The target was a DUF6265 family protein from an unclassified Brevundimonas, possibly a single domain of it: MATLSLLAATPSAEAPDLSWMAGYWLDCTGGREASETWSDPRQGLMAGHTVTTRNGRSRFEFAHIRPQTDGVVAYVAQPSGAPPTVFRLLRHDAQAIVFSNPENDFPHRIIYQRRGDQLVARIEGADDDENRSMEWTFNKAELNSRCPR

The starting design was a 64-residue minibinder: MEKKELTKEERKALWKLIRRLKKAGVKPSDIVDIGAAAFGISFADAAEEFQDALDEEEEEEEEQ

Predicted structure:
């Protein structure tokens, strides 16, 4: 008999520990070289950047993760020259996290998951649009490593 | 693993479509979806082409 339930609330949203994302991550897929770099968490702040080269062109994006003024942790995307876009924490697990902004055109969700020495980054559109997604698998690497020629 | 690669002619046509739709005010995610469907490529591949087309357009705007 389940005579003592703790009246267990769903486990409360505790502050995420995102130390599993920290480091230098490299993706060499398909003639593309992309790196994503995240600082270690310091009072909940992580600063990051992505550099991608393909077909003689390069792009970068800055982002940071931190508690917002209302206390909710958010991913703040700053694509090249664009105003920042805020994606608020939706859910997290030990080595996975989802940020959401359903008011954005694309993406609506930003997702990170660690699988051993891989970091999987995924972005998704609206819930009812399975075709609108992009995903990258990065491998943990030494800082500033390059893809093999 | 099958992946469709665009010919040079198809890429040129896709970039032209992207620019026309952008000028017509179509939102970016719909432009990508339309391009993916029209050329039989993934949303992700069309998104990369969209960004490349935008980067080239910015270079042209700075030409004097």

Every structure and effect on binding described here came from a structure prediction model, and none was measured.

The first mutant, Phe43→Asn/Glu56→Ser, deteriorated sharply in silico. Phe43, in the binder's third helix, had rested against the target's Phe106 and Arg132, whereas Glu56 had only grazed target Arg57. After the change, the binder could not be placed with confidence. Trading a buried aromatic ring for a small polar amide was the likelier cause, although the two mutations were not separated.

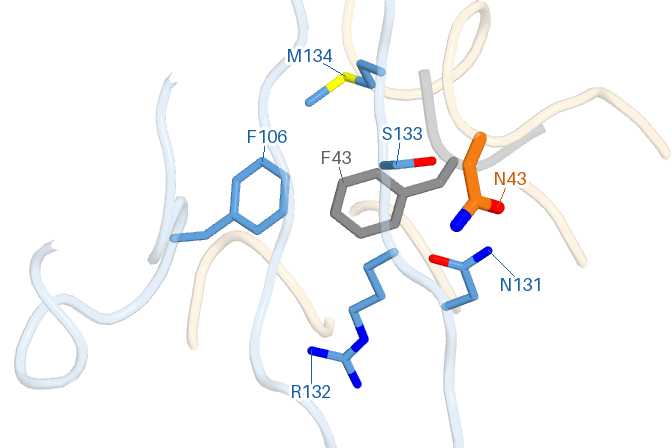
Phe43→Asn near target Phe106, Arg132 and Met134, with the old side chain in gray, the new one in orange and target residues in blue. Dashes in these pictures mark polar contacts in a single prediction; a bond that most other predictions lack is treated as absent in the text.

Arg19→Lys/Phe50→Tyr left predicted affinity about the same. These conservative mutations lay in the first and third helices, and neither position touched the target consistently before or after. A salt bridge appeared between binder Glu48 and target Arg32 without evident benefit. The starting sequence remained the working design.

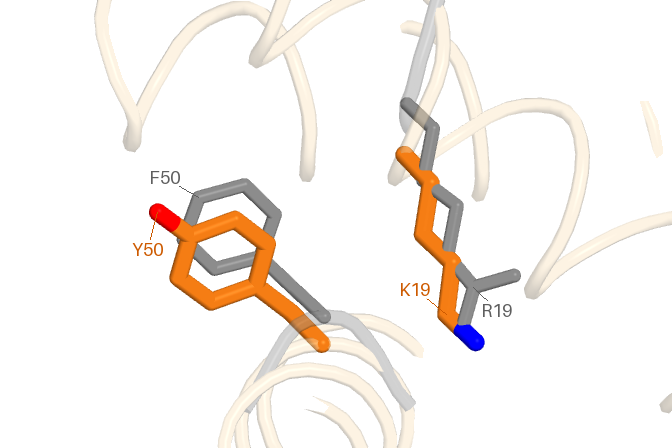
Arg19→Lys/Phe50→Tyr, with no target residue near enough to be drawn.

With Phe43→Tyr/Gln51→Ala, the modelled interface deteriorated. Tyrosine still lay against target Phe106 and Arg132, and alanine, like the glutamine before it, touched target Arg59. Binder Glu48 even gained a salt bridge to Arg32, and binder Asp52 a contact with Arg57, so the contacts did not explain the decline. An awkwardly placed hydroxyl or the smaller surface of alanine may have been responsible.

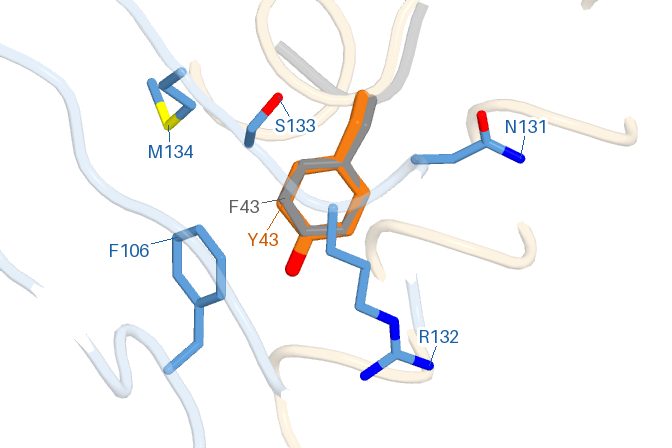
Phe43→Tyr beside target Phe106, Arg132 and Met134.

Lys27→His/Pro28→Arg underperformed the working design in silico. Lys27, in the loop before the binder's second helix, had formed a salt bridge with target Asp105, which Pro28 only brushed. The mutant had no reliable docked position. Histidine is shorter than lysine and mostly uncharged, and proline often stabilizes the start of a helix, so either substitution could have unsettled this corner.

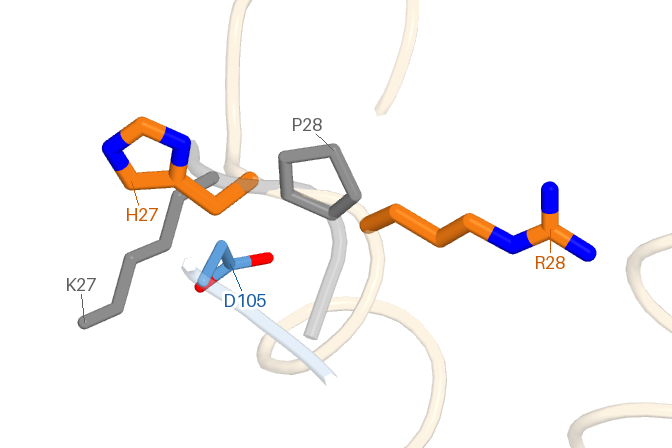
Lys27→His/Pro28→Arg next to target Asp105.

The modelled interface held steady with Lys27→Ile/Glu48→Leu. Isoleucine kept contact with target Asp105 but could not form the salt bridge. In the third helix, leucine gave up Glu48's salt bridge to target Arg54 and instead leaned on that arginine and on Met134. Either these charge pairs mattered little or the added nonpolar contact made up for them. Neither mutation was kept.

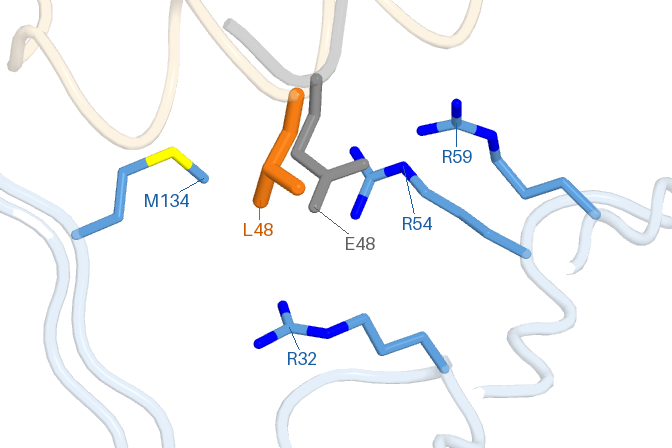
Glu48→Leu among target Arg32, Arg54, Arg59 and Met134.

Predicted affinity decreased for Asp33→Val/Phe43→Tyr. Valine, in the second helix, still touched target Arg132 but lacked the aspartate's salt bridge to it. Tyr43 retained the phenylalanine's partners and also reached target Met134, while binder Glu48 lost its pairing with Arg54. Both mutants carrying Tyr43 had now fared worse, which cast suspicion on the hydroxyl without isolating it.

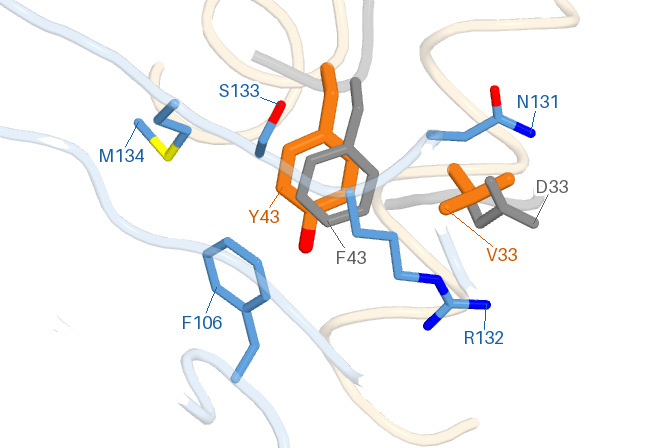
Asp33→Val/Phe43→Tyr with target Phe106, Arg132 and Met134.

Phe43→Val, on its own, caused a large decrease in predicted affinity. Where the ring had met target Phe106 and Arg132, the model no longer settled on a trustworthy arrangement. Valine is hydrophobic, but it is short, branched and less comfortable in a helix. Nonpolar character alone was evidently insufficient, and the site probably needed the reach and flat face of phenylalanine.

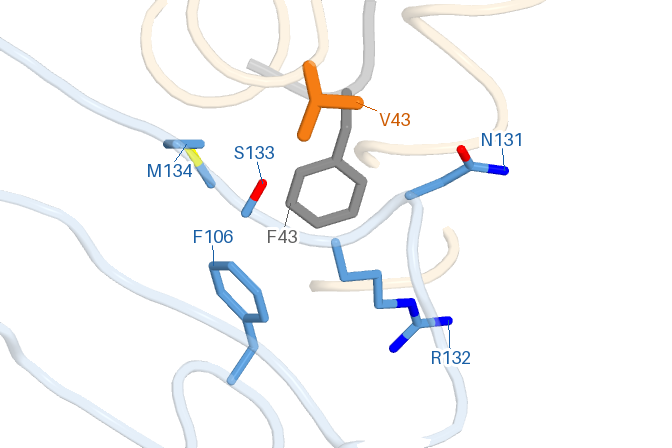
Phe43→Val near target Phe106, Arg132 and Met134.

Ser29→Lys/Asp33→Trp underperformed by a wide margin in silico. Ser29, early in the second helix, had hydrogen-bonded to target Asp105 and Arg132, with a backbone bond to Asp105 as well, and Asp33 had paired with Arg132. The mutant's docking was too uncertain to assign contacts. Both replacements were much bulkier, and lysine brought positive charge toward an arginine, so crowding and repulsion were plausible causes.

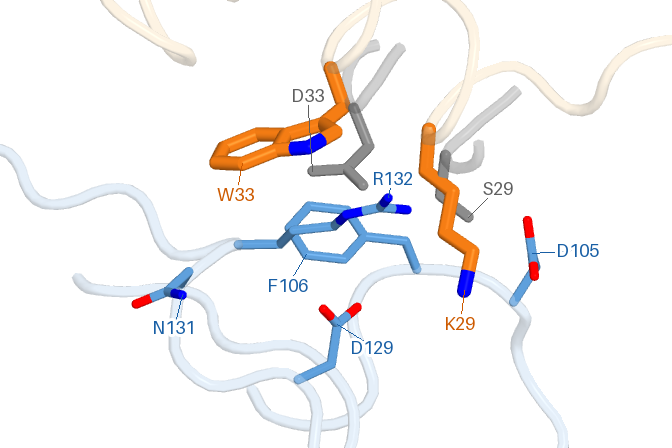
Ser29→Lys/Asp33→Trp beside target Asp105, Asp129 and Arg132.

Ala47→Met/Gln51→Leu improved the modelled interface. In the third helix, Ala47 had touched only target Met134, whereas the longer methionine also reached Phe106. One turn along, leucine took over the glutamine's contact with target Arg59, whose side chain has a nonpolar stem. Binder Asp52 gained contact with Arg57, and Glu48 lost its salt bridge to Arg54. Fuller hydrophobic packing probably explained the gain, though it could not be divided between the mutations. This mutant became the working design.

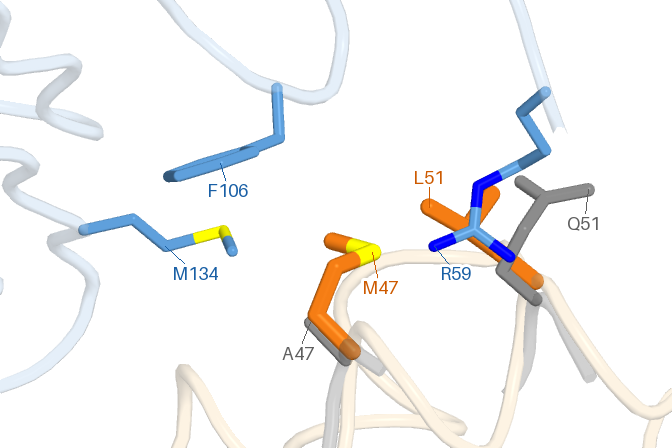
Ala47→Met/Gln51→Leu against target Arg59, Phe106 and Met134.

Predicted affinity increased with Asp33→Ser. The aspartate had formed a salt bridge with target Arg132, but in the working design it also sat close to the target's negatively charged Asp129. Serine hydrogen-bonded to Arg132 and presumably relieved that repulsion. Unlike the valine and tryptophan tried earlier, it removed the charge while staying small and polar. A salt bridge thus had to be judged together with its neighbors. Ser33 was carried forward.

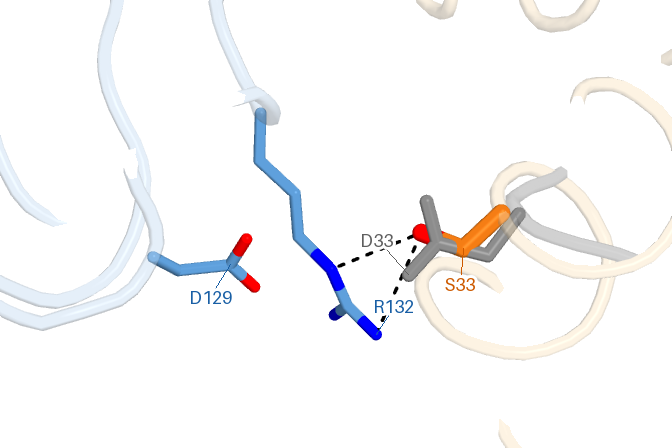
Asp33→Ser beside target Asp129 and Arg132.

The modelled interface deteriorated severely with Phe43→Gln. Glutamine touched target Met134 but lost the ring's contacts with Phe106 and Arg132, and a new contact between binder Ser29 and Phe106 did not compensate. Together with the valine result, this suggested that neither a flexible polar chain nor a small hydrophobic one could stand in for the ring.

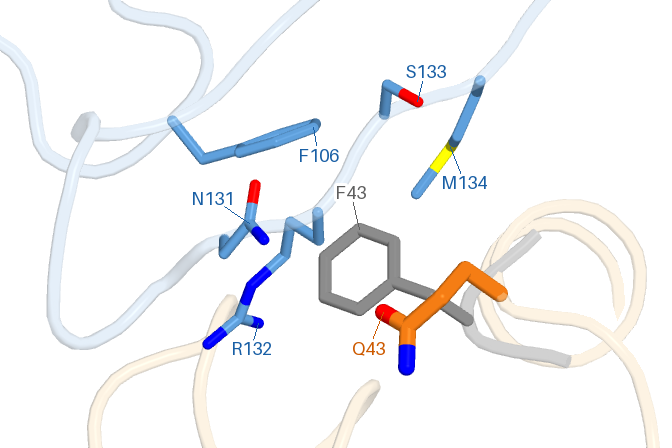
Phe43→Gln near target Phe106, Arg132 and Met134.

Ser33→Leu/Asp52→Pro fell below the working design in silico. Leucine lay against target Asn131 and Arg132 but lacked serine's hydrogen bond. Pro52 kept contact with target Arg57 while forfeiting the aspartate's salt bridges to Arg54 and Arg59. Binder Glu48 and Glu59 also lost their pairings, with Arg59 and Arg57 respectively, although Ser29 gained contacts. Proline cannot donate a backbone hydrogen bond, so it may have distorted the third helix as well as removing a useful charge.

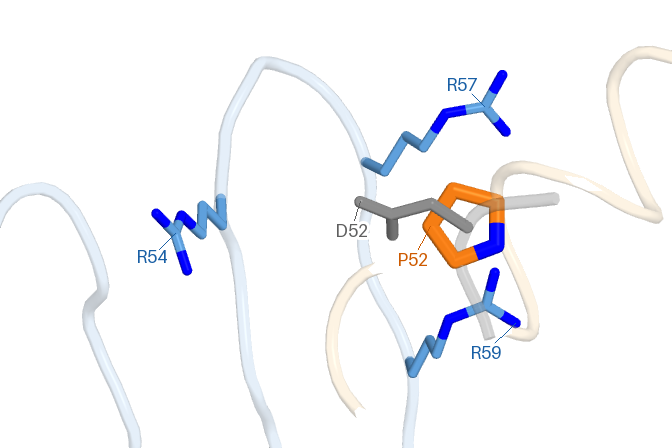
Asp52→Pro facing target Arg54, Arg57 and Arg59.

For Ser29→Asp/Leu51→Glu, predicted affinity dropped steeply. Asp29 formed a salt bridge with target Arg132 and touched Phe106, but the serine's hydrogen bonds to Asp105 disappeared. Glu51 stayed against target Arg59 and made a backbone hydrogen bond with it, yet no salt bridge. Binder Glu48 and Glu49 lost their pairings with Arg59 and Arg54. Placing one carboxylate near the target's Asp105 and another on an already acidic helix may have cost more than the new contacts returned.

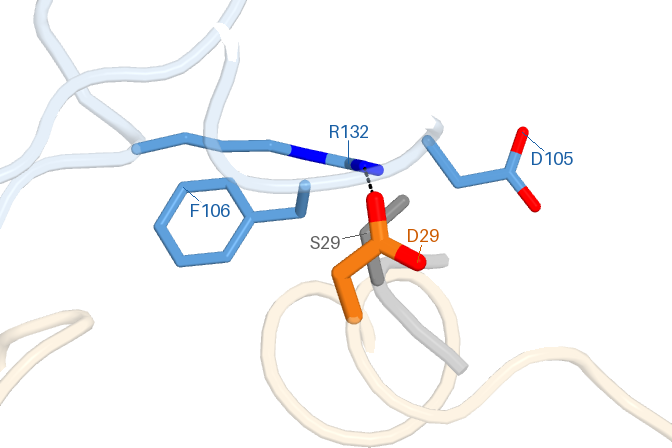
Ser29→Asp with target Asp105, Phe106 and Arg132.

Glu48→Tyr/Asp55→Glu outperformed the working design in silico. Glu48 had touched target Arg54 and paired with Arg59. Tyrosine instead lay against Arg32, Arg54 and Met134 and hydrogen-bonded to Arg32 and Trp136, all on the target's strands. Its ring offered a broad surface, and its hydroxyl supplied polar bonding that the earlier leucine could not. Glu55, longer than the aspartate, kept the salt bridge to Arg59 and added one to Arg57. Either mutation could have driven the gain, and both entered the working design.

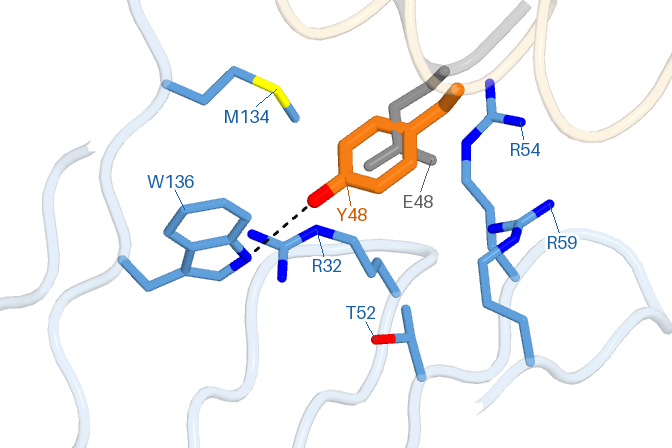
Glu48→Tyr among target Arg32, Arg54, Met134 and Trp136.

Glu56→Asp/Glu58→Ala made no appreciable difference to the modelled interface. Late in the third helix, Asp56 formed a salt bridge with target Arg57, which the glutamate had only skimmed, and position 58 had no lasting target contact in either form. Arg57 was already paired with binder Glu55 and Glu59, so another acid probably had little to add. The mutations were dropped.

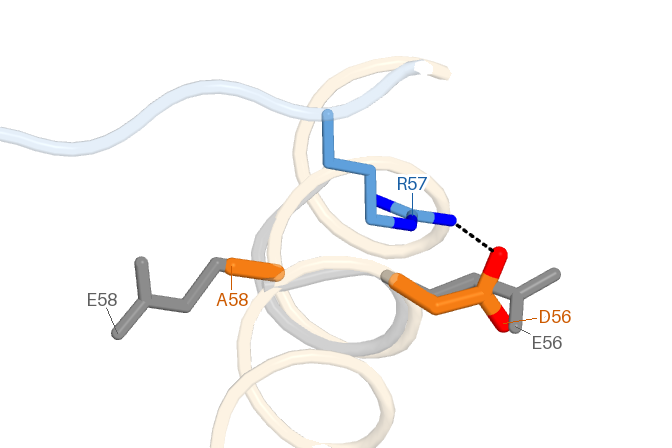
Glu56→Asp/Glu58→Ala near target Arg57.

Predicted affinity was likewise essentially unchanged by Lys4→Arg/Glu58→Ala. Neither position 4, in the binder's N-terminal loop, nor position 58 engaged the target steadily before or after, which was consistent with their tolerance of change. The working design stayed as it was.

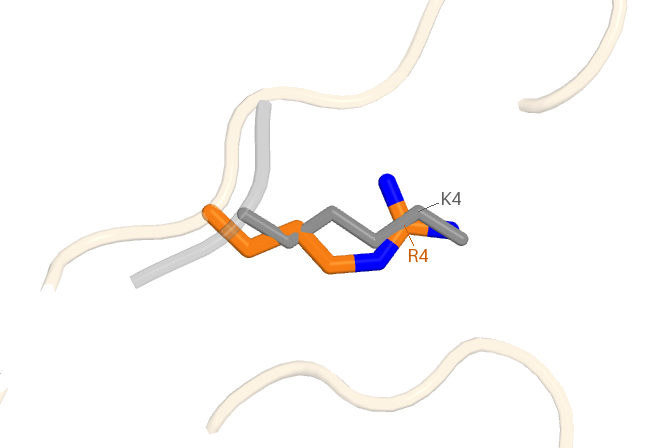
Lys4→Arg, with no target residue within drawing range.

The best design overall therefore carried Asp33→Ser/Ala47→Met/Glu48→Tyr/Gln51→Leu/Asp55→Glu. It far outperformed the starting design in silico, and its interface was predicted with confidence.

Its sequence was: MEKKELTKEERKALWKLIRRLKKAGVKPSDIVSIGAAAFGISFADAMYEFLDALEEEEEEEEEQ

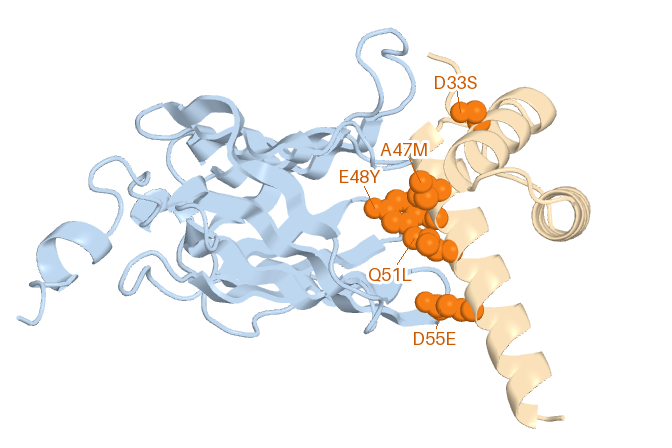
The final complex, with the target in pale blue, the binder in pale orange and side chains that differ from the start as orange spheres.

Taken together, the predictions favored a hydrophobic center over the target's Phe106 and Met134. Binder Phe43 was its clearest requirement, since every mutant that replaced it fared worse, and valine and glutamine did so drastically on their own. Ala44 and the long, flexible Met47 filled out this patch. Beside it, the favored design set a hydrogen-bonding aromatic, Tyr48, toward target Arg32 and Trp136, and the nonpolar Leu51 against Arg59. The support for positions 47, 48, 51 and 55 came from paired mutations only.

At the target's Asp105 and Arg132, the predictions favored small, neutral hydrogen-bonding side chains at binder positions 29 and 33. Binder Asp30 supplied the negative charge for Arg132, and Lys27 paired with Asp105, although that pairing appeared replaceable. Across the target's Arg54, Arg57 and Arg59, the favored arrangement was an intact helix presenting the acids Glu49, Asp52, Glu55 and Glu59.

The modelled results argued against losing the phenylalanine at 43 and against an acid near target Asp129. Less directly, they argued against bulky side chains at 29 or 33, acids at 29 or 51, and proline within the third helix. Extra salt bridges were no guarantee of higher predicted affinity, and the mutations tried away from the interface offered no gain.